Scientist: The target is otu1, a putative ubiquitin thioesterase from Schizosaccharomyces pombe: MSSLRLRLKYENQSAVETVEANATVGSFLDLVAAKFSLPRNSIALKFGFPPQDIPLVNSDVPLSTLVSSGQQILVLKNAATSFSTNEPAKPPIPNAATKPTFPPQTEISNPPAVSHQSKNTSQDPPYVSTPIGDIALRVMPDDNSCLFRALSKPLGFSPYELREIVANQVLSNPDIYSTAILGKPSIEYASWIRKETSWGGYIELSILSSHFGVEICSVDVKTGRVDSYNPQPATGQRTYIVYSGIHYDLAALAAVLWDTDVDVVLFDASDVTITPYVQQLASLLKNMHYYTDTASFSIRCTICGTGLVGEKDATAHALATGHTQFGEY

The starting binder is a nanobody: DVQLVESGGGLVQPGGSLRLSCAASGFTFSHYDVGWFRQAPGKEREFIGAISGGGSYTYYAVSEKGRFTISRDNSKNTLYLQMNSLRPEDTAVYYCAADFGTSYEYTSPTAYDYWGQGTLVTVSS

Predicted structure:
């Protein structure tokens, strides 16, 4: 009835194949042999995490009874040397991002580029195993475009293009996006959100959800709360982002934890099972302290809004910025 | 037509410096992240680093340890790679690439939609 969308991985080659739901193990093995130019009898197939053998002896068995759509199939040559060990699911990677970098309060003319070290992609991301597969966190670069980067794949546009869409919607609908809503005139807001140093939030999520007709669910790491941005009209699609207090990341159904090419990032909005799975991921992240606890701030800078813990932080902030006005958080 | 054209490659002695350029055309350069990769003989393409569309953020492979500097000049539609303290193992074809934003794994070649033809850097005495 339905089809299976599977990622085939052979050494450094990968391909996404769609097979009919009634495809047999034997017919799939023929497809794999042809795809990678391998002798049929030299092929071993593994799936899932940890990788498990697909039994090849019963070639008439429907593939759909053994694997699920969205899974990666590891293709190995020389079946006698295939991986047969179960690797345990690793606990979440310790993440030191309990205090993500705040965006600058003023835009710096001609600032030097902020330099970041790239993440080692060979290490598994945080994930949870569920009946439908692995729900993984896809961590966005540590910059102020994280909301837009998280939404780029589900919405199909670059962070720049998403910012432009927001700016144009703000300008085209001044009755909706008033100074009272935005905190500044719509023209100034549009210019501000176009800058790659401007951090996006709920206004941007609402606009992008309505523009694309995609429900956006933001799952808070600390509380597990789900904030849903519901479009009208709706396409019936939903995507999940993970909010850690000042940073956004993407939740994905990962066929391969270290390979994002075949991630499933859009879900049927009527599928009630996905939200609890993403909440399980958020609970895992909470136990890793993957969040900024804004409720633990005792004071804030009233000039830039930065949350601060105690008099020592306030003094350091004043020395770094020259801001000396503080209030209760 | 989107084009990325690398230049500035050549032969250099160990310990030397080289500046690569990548001229971009056929798209609005300042709207997109761009990056550098290299491919040594017999190896996979290796991420060197990337820079955001406006130039505010740079990202480097951990292995580069400050020897390489990425910059861009959006008024000239040009991406740069300054390479210092070059070693024989830096011998490779160097590629620039543009990320049109539909992938979030910026260290993978698959995140980049358009590629230059490459420029050869040879580090040898």
């Amino acid at each position: 009835m339905s089809s299976l969308r599977l990622r085939l991985k052979y050494e450094n080659q990968s391909a996404v194949e769609t097979v009919e739901a009634n495809a047999t193990v034997g017919s799939f093995l023929d497809l794999v042999a042809a795809k990678f130019s391998l002798p049929r009898n030299s092929i071993a197939l593994k799936f899932g995490f940890p990788p498990q053998d697909i039994p090849l002896v019963n070639s008439d068995v429907p593939l759909s009874t053994l694997v699920s759509s969205g899974q990666q199939i590891l293709v190995l040559k020389n079946a006698a040397t295939s991986f047969s060990t179960n690797e345990p699911a690793k606990p979440p990677i310790p993440n030191a991002a309990t205090k993500p970098t705040f965006p600058p309060q003023t835009e710096i003319s001609n600032p030097p580029a902020v330099s970041h070290q790239s993440k080692n992609t060979s290490q598994d991301p945080p994930y949870v195993s569920t009946p439908i597969g692995d729900i993984a966190l896809r961590v966005m670069p540590d910059d102020n475009s994280c909301l837009f980067r998280a939404l780029s794949k589900p919405l199909g546009f670059s962070p720049y293009e998403l910012r432009e869409i927001v700016a144009n919607q703000v300008l085209s609908n001044p009755d909706i996006y008033s100074t009272a809503i935005l905190g500044k005139p719509s023209i100034e807001y549009a210019s501000w959100i176009r800058k790659e140093t401007s951090w996006g939030g709920y206004i941007e999520l609402s606009i992008l959800s309505s523009h694309f007709g995609v429900e956006i669910c933001s799952v808070d790491v600390k509380t597990g709360r789900v904030d849903s941005y519901n479009p009208q009209p709706a396409t019936g699609q939903r995507t999940y982002i993970v909010y850690s207090g000042i940073h956004y990341d993407l939740a994905a159904l990962a066929a391969v934890l270290w390979d994002t090419d075949v991630d499933v990032v859009l879900f049927d909005a009527s599928d009630v099972t996905i939200t609890p799975y993403v909440q399980q991921l958020a609970s895992l992240l909470k136990n890793m302290h993957y969040y900024t606890d804004t409720a633990s701030f005792s004071i804030r800078c009233t000039i830039c809004g930065t949350g601060l813990v105690g008099e020592k932080d306030a003094t350091a902030h004043a020395l770094a910025t020259g801001h000396t006005q503080f209030g209760e958080y | 037509d989107v084009q990325l054209v690398e230049s500035g490659g050549g032969l250099v002695q160990p310990g030397g410096s080289l500046r690569l350029s990548c001229a971009a055309s056929g798209f609005t350069f300042s709207h997109y992240d761009v990056g550098w990769f290299r491919q040594a003989p017999g190896k996979e393409r290796e991420f060197i680093g990337a820079i955001s569309g406006g130039g505010s953020y740079t990202y480097y492979a951990v292995s580069e340890k400050g020897r390489f500097t990425i910059s861009r000049d959006n008024s000239k539609n040009t991406l740069y790679l300054q390479m210092n303290s070059l070693r024989p193992e830096d011998t490779a074809v160097y590629y620039c690439a543009a990320d049109f934003g539909t992938s979030y794994e910026y260290t993978s070649p698959t995140a980049y939609d358009y590629w230059g033809q490459g420029t050869l850097v040879t580090v040898s005495s």

How does it sit?

Colleague: Structures and binding effects here are all computed, so they are plausible guesses rather than measurements. Numbering is sequential along each chain. CDR2 surrounds target E196, while CDR1's H31 meets target Y160 and D33 pairs with target R149. In CDR3, Y104 nestles among target R138, M140, K153, L250 and T260.

Scientist: With that as the template, does H31→F, G101→F and T107→S make the binder attach better? H31 hydrogen-bonds to target Y160, G101 grazes the target around S158, and T107 around S118.

Colleague: No, it is predicted to attach less well, in a different pose. F31 still touches target Y160, F101 meets a patch around target R7, and S107 bonds to target N120. Losing the histidine's hydrogen bond may contribute.

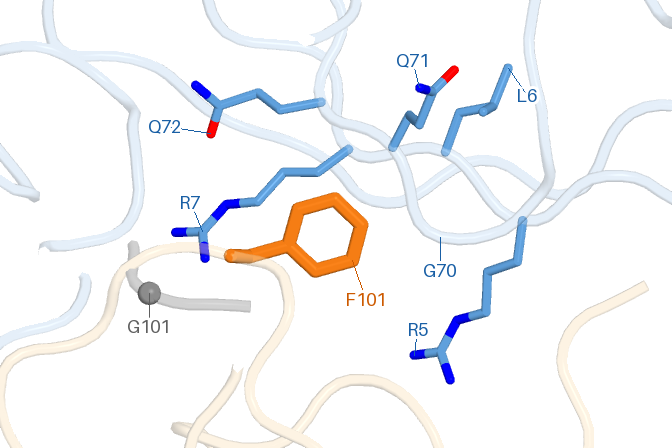
G101→F near target R7 and Q71, with the old binder overlaid on the new pose, the old side chain gray, the new orange and target residues blue. Only one of the repeated predictions is pictured each time, with dashes for its possible hydrogen bonds; the discussion ignores those that don't recur across predictions.

Scientist: Is binding better after Y32→N, S52→H and Y104→E? Y32 touches target S158, S52 bonds to target E196, and the nestled Y104 bonds to target D263.

Colleague: It's far worse in the prediction, and no reliable pose emerges. Removing two aromatic rings and crowding target E196 could each hurt.

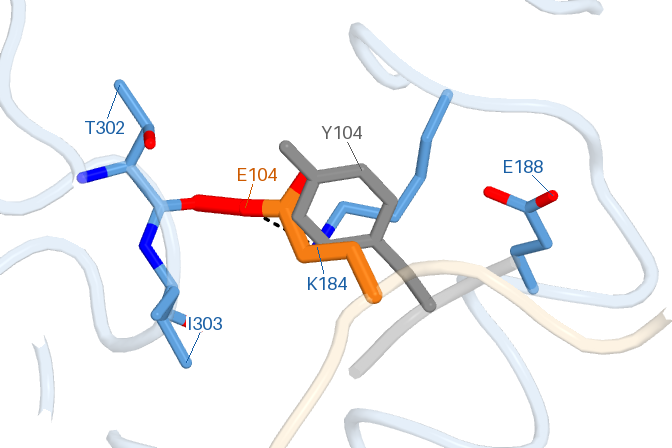
Y104→E with target K184, E188, T302 and I303, the old binder overlaid on the new pose.

Scientist: How do T102→V, T107→R and T110→R alter the interaction? T102 rests on target G156, T107 makes only glancing contact, and T110 hydrogen-bonds to target D261.

Colleague: The modelled interaction is slightly enhanced, so this mutant becomes the template. In a shifted pose, V102 covers target G156 and F157, while R107 has no stable partner. R110 forms salt bridges with target D259 and D261 but approaches the positive target K9. Charge pairing and nonpolar contact may both help.

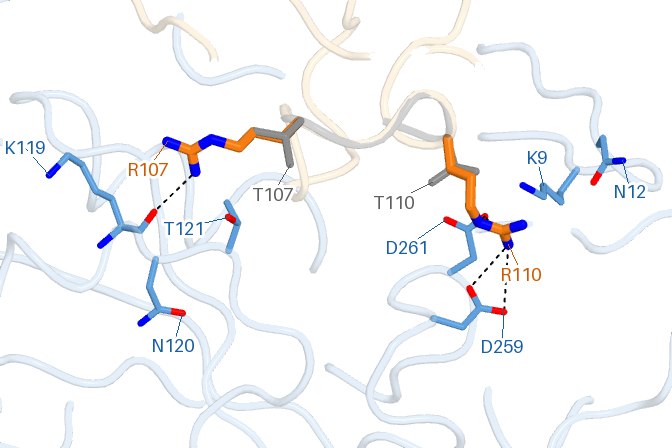
T110→R and T107→R with target K119, D259 and D261, the old binder overlaid on the new pose.

Scientist: Y106 lies against target P141. Does Y106→F strengthen binding?

Colleague: No, predicted binding probably gets weaker. F106 keeps that contact, but the pose shifts and binder Y59 loses its hydrogen bond to target D143. The hydroxyl may matter indirectly.

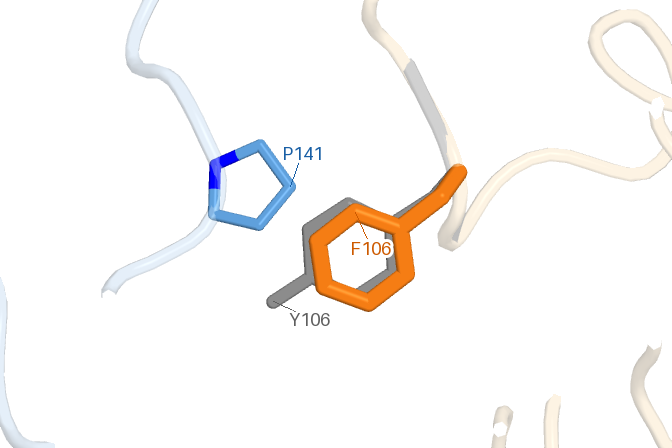
Y106→F beside target P141, the old binder overlaid on the new pose.

Scientist: Is combining V102→T, S103→L and Y106→F bad news? V102 covers target G156 and F157, S103 brushes target D261, and Y106 meets target P141.

Colleague: Yes, the prediction is worse. T102 touches target S152, K153 and G156, L103 reaches target R7, and F106 keeps its partner. Binder H31 loses its bond to target Y160, but others form there, leaving the cause unclear.

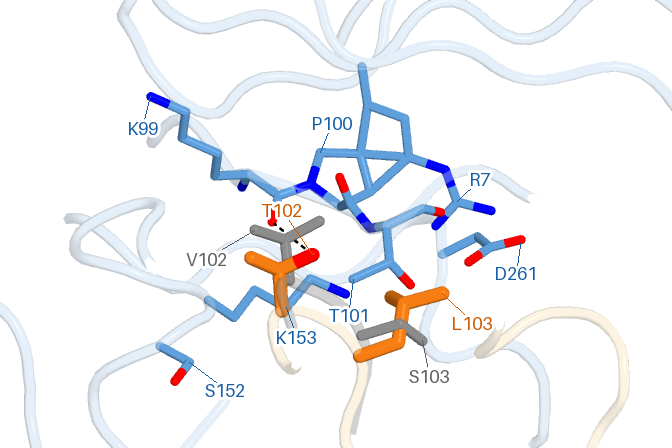
V102→T and S103→L with target R7, S152, K153 and D261.

Scientist: Does it attach better with A50→T, V102→T and Y106→F? A50 has no lasting contact, and the other two start as before.

Colleague: No, it is expected to attach less well. T50 finds no partner, T102 moves to target N12, and F106 stays on target P141. Leaving target G156 and F157 may be part of the cost.

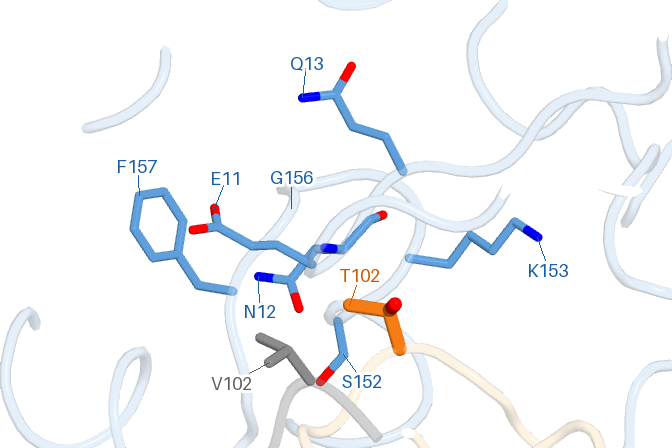
V102→T with target N12, G156 and F157.

Scientist: G53 only skims target E196. Is binding better after G53→Y, or not?

Colleague: Better, yes, by the prediction, and this becomes the template. Y53 lies against target Y160 and E196 and hydrogen-bonds to target R163. The ring probably fills space that glycine leaves empty, with its hydroxyl suiting the polar edge.

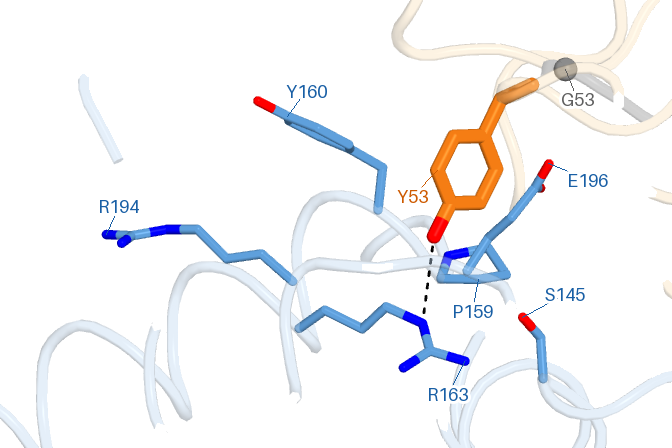
G53→Y with target Y160, R163 and E196.

Scientist: How do Y32→L, Y53→L and D99→Q alter the interaction? Y53 has those new contacts, Y32 now just grazes the target near S158, and D99 has no regular target partner.

Colleague: The computed interaction is greatly diminished, with no trustworthy pose. Leucine cannot reproduce Y53's hydrogen bond, and the other substitutions might disturb the loops, but their effects can't be separated.

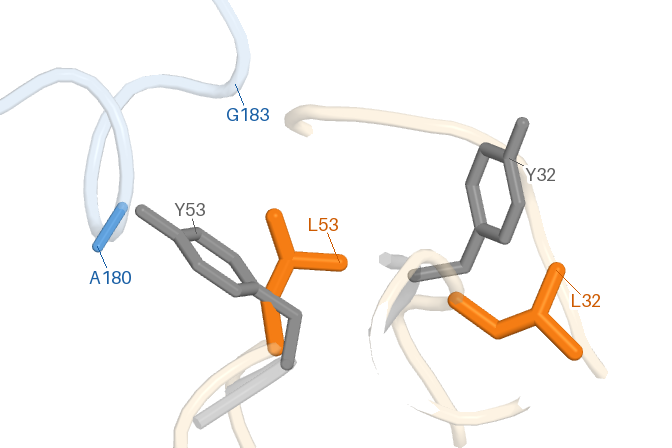
Y53→L and Y32→L with target A180 and G183, the old binder overlaid on the new pose.

Scientist: Do Y53→G, V102→T and Y106→F strengthen binding? Those residues sit on target Y160, G156 and P141, respectively.

Colleague: No, modelled binding gets weaker. T102 and F106 keep their partners, but G53 hardly reaches target E196. Losing the ring's contacts is a likely contributor.

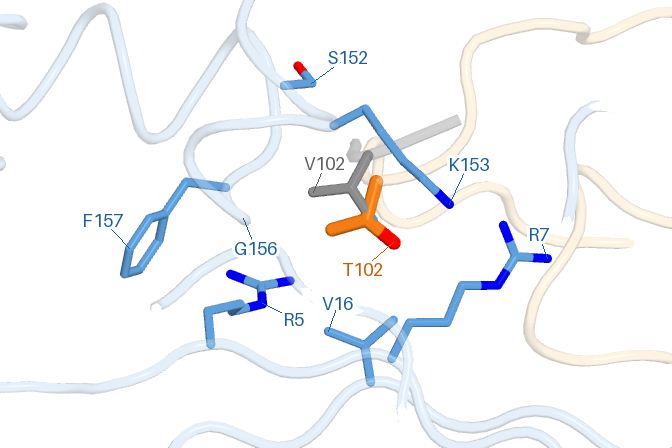
V102→T with target K153, G156 and F157.

Scientist: G54's backbone bonds to target E196. Is G54→E bad news?

Colleague: No, neither good nor bad in the prediction, so the template stays. E54 keeps that bond and adds one to the backbone of target E196. Repulsion between the glutamates, and binder Y57 letting go of target N144, may cancel the gain.

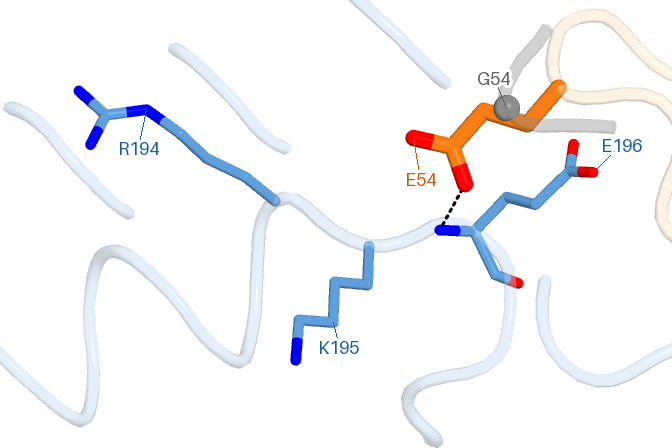
G54→E with target R194, K195 and E196.

Scientist: Does it attach better with just V102→T and Y106→F, at the contacts with target G156 and P141?

Colleague: No, it is predicted to attach slightly less well. F106 holds its contact, while T102 scarcely reaches the target. This milder loss suggests that removing Y53 does hurt in the earlier mutant with this pair and Y53→G.

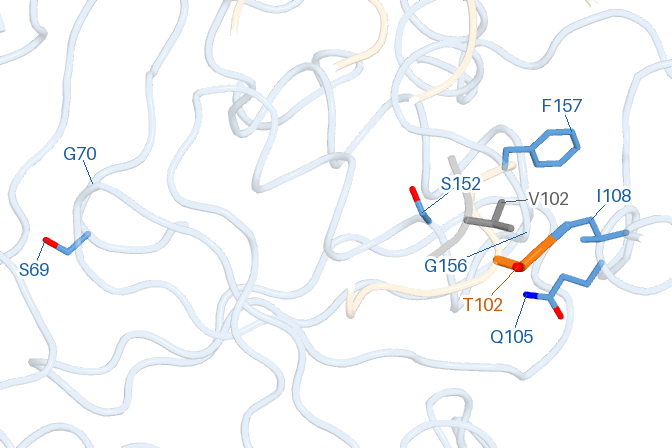
V102→T with target Q105, G156 and F157.

Scientist: Is binding better after F100→R with Y106→F? F100's backbone bonds to target R5, and Y106 rests on target P141.

Colleague: Not better; computed binding is about unchanged. R100 forms a salt bridge with target E161 and bonds to the backbone of target G156. F106 keeps its partner, but binder V102 leaves target G156, so gains and losses may balance.

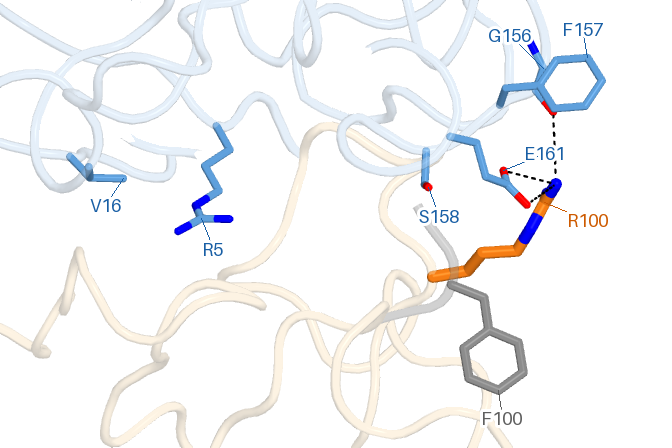
F100→R with target R5, G156 and E161.

Scientist: How does F100→R alone alter the interaction, starting from that same bond to target R5?

Colleague: The predicted interaction is enhanced, making this the template. R100 again engages target E161 and G156, so a long, positive side chain seems to suit this acidic spot. The comparison suggests that Y106→F masks the benefit.

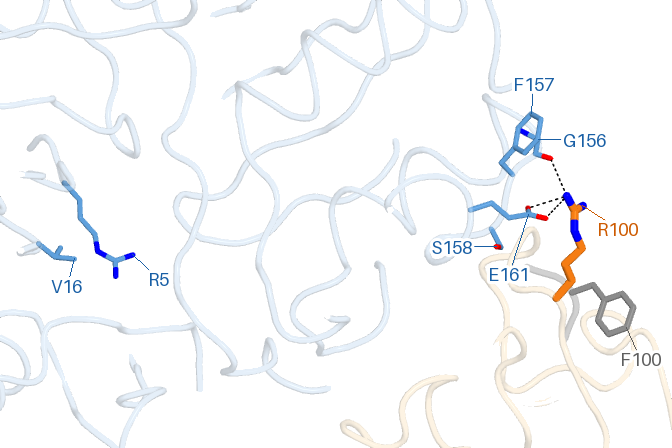
F100→R with target G156, F157 and E161.

Scientist: Do Y53→F and G55→Y strengthen binding? Y53 bonds to target R163, and G55's backbone to target E196.

Colleague: No, predicted binding gets far weaker. F53 still packs but loses its hydrogen bond. Y55 keeps the backbone bond and touches target I108, while binder Y57 loses target N144 and T197. The missing hydroxyl, the added bulk or both could be responsible.

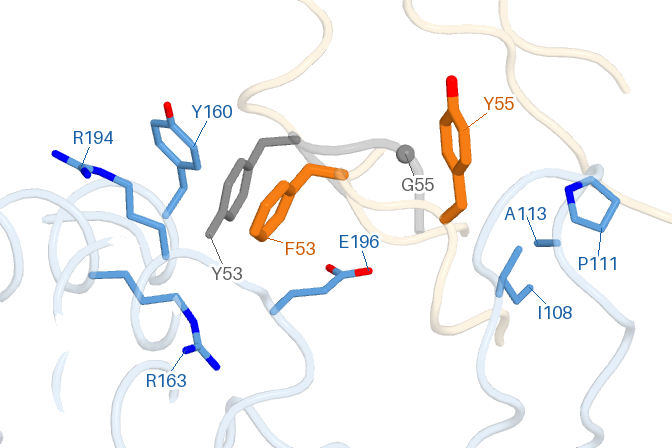
Y53→F and G55→Y with target I108, Y160, R163 and E196.

Scientist: Which design is best overall?

Colleague: The one carrying G53→Y, F100→R, T102→V, T107→R and T110→R, predicted to bind far better than the start, with a confidently modelled interface: DVQLVESGGGLVQPGGSLRLSCAASGFTFSHYDVGWFRQAPGKEREFIGAISYGGSYTYYAVSEKGRFTISRDNSKNTLYLQMNSLRPEDTAVYYCAADRGVSYEYRSPRAYDYWGQGTLVTVSS

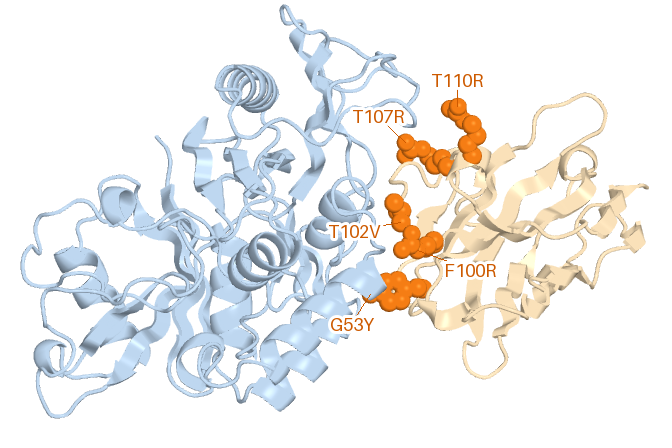
The final complex, with the target pale blue, the binder pale orange and side chains that differ from the start as orange spheres.

Scientist: So what does this target want from a binder?

Colleague: The predictions favor a CDR2 that hydrogen-bonds to target E196, with tyrosine at 53 reaching target Y160 and R163, and Y57 and Y59 around target D143. They favor arginine at binder 100 for target E161 and, less certainly, arginine at 110 for target D259 and D261 and valine at 102 for target G156 and F157. Binder H31, D33, Y104 and Y106 complete the interface. They argue against trimming Y106 to phenylalanine or removing Y53 and, judging only from combined substitutions, against bulk at 52, 55 or 101 and an acid at 104.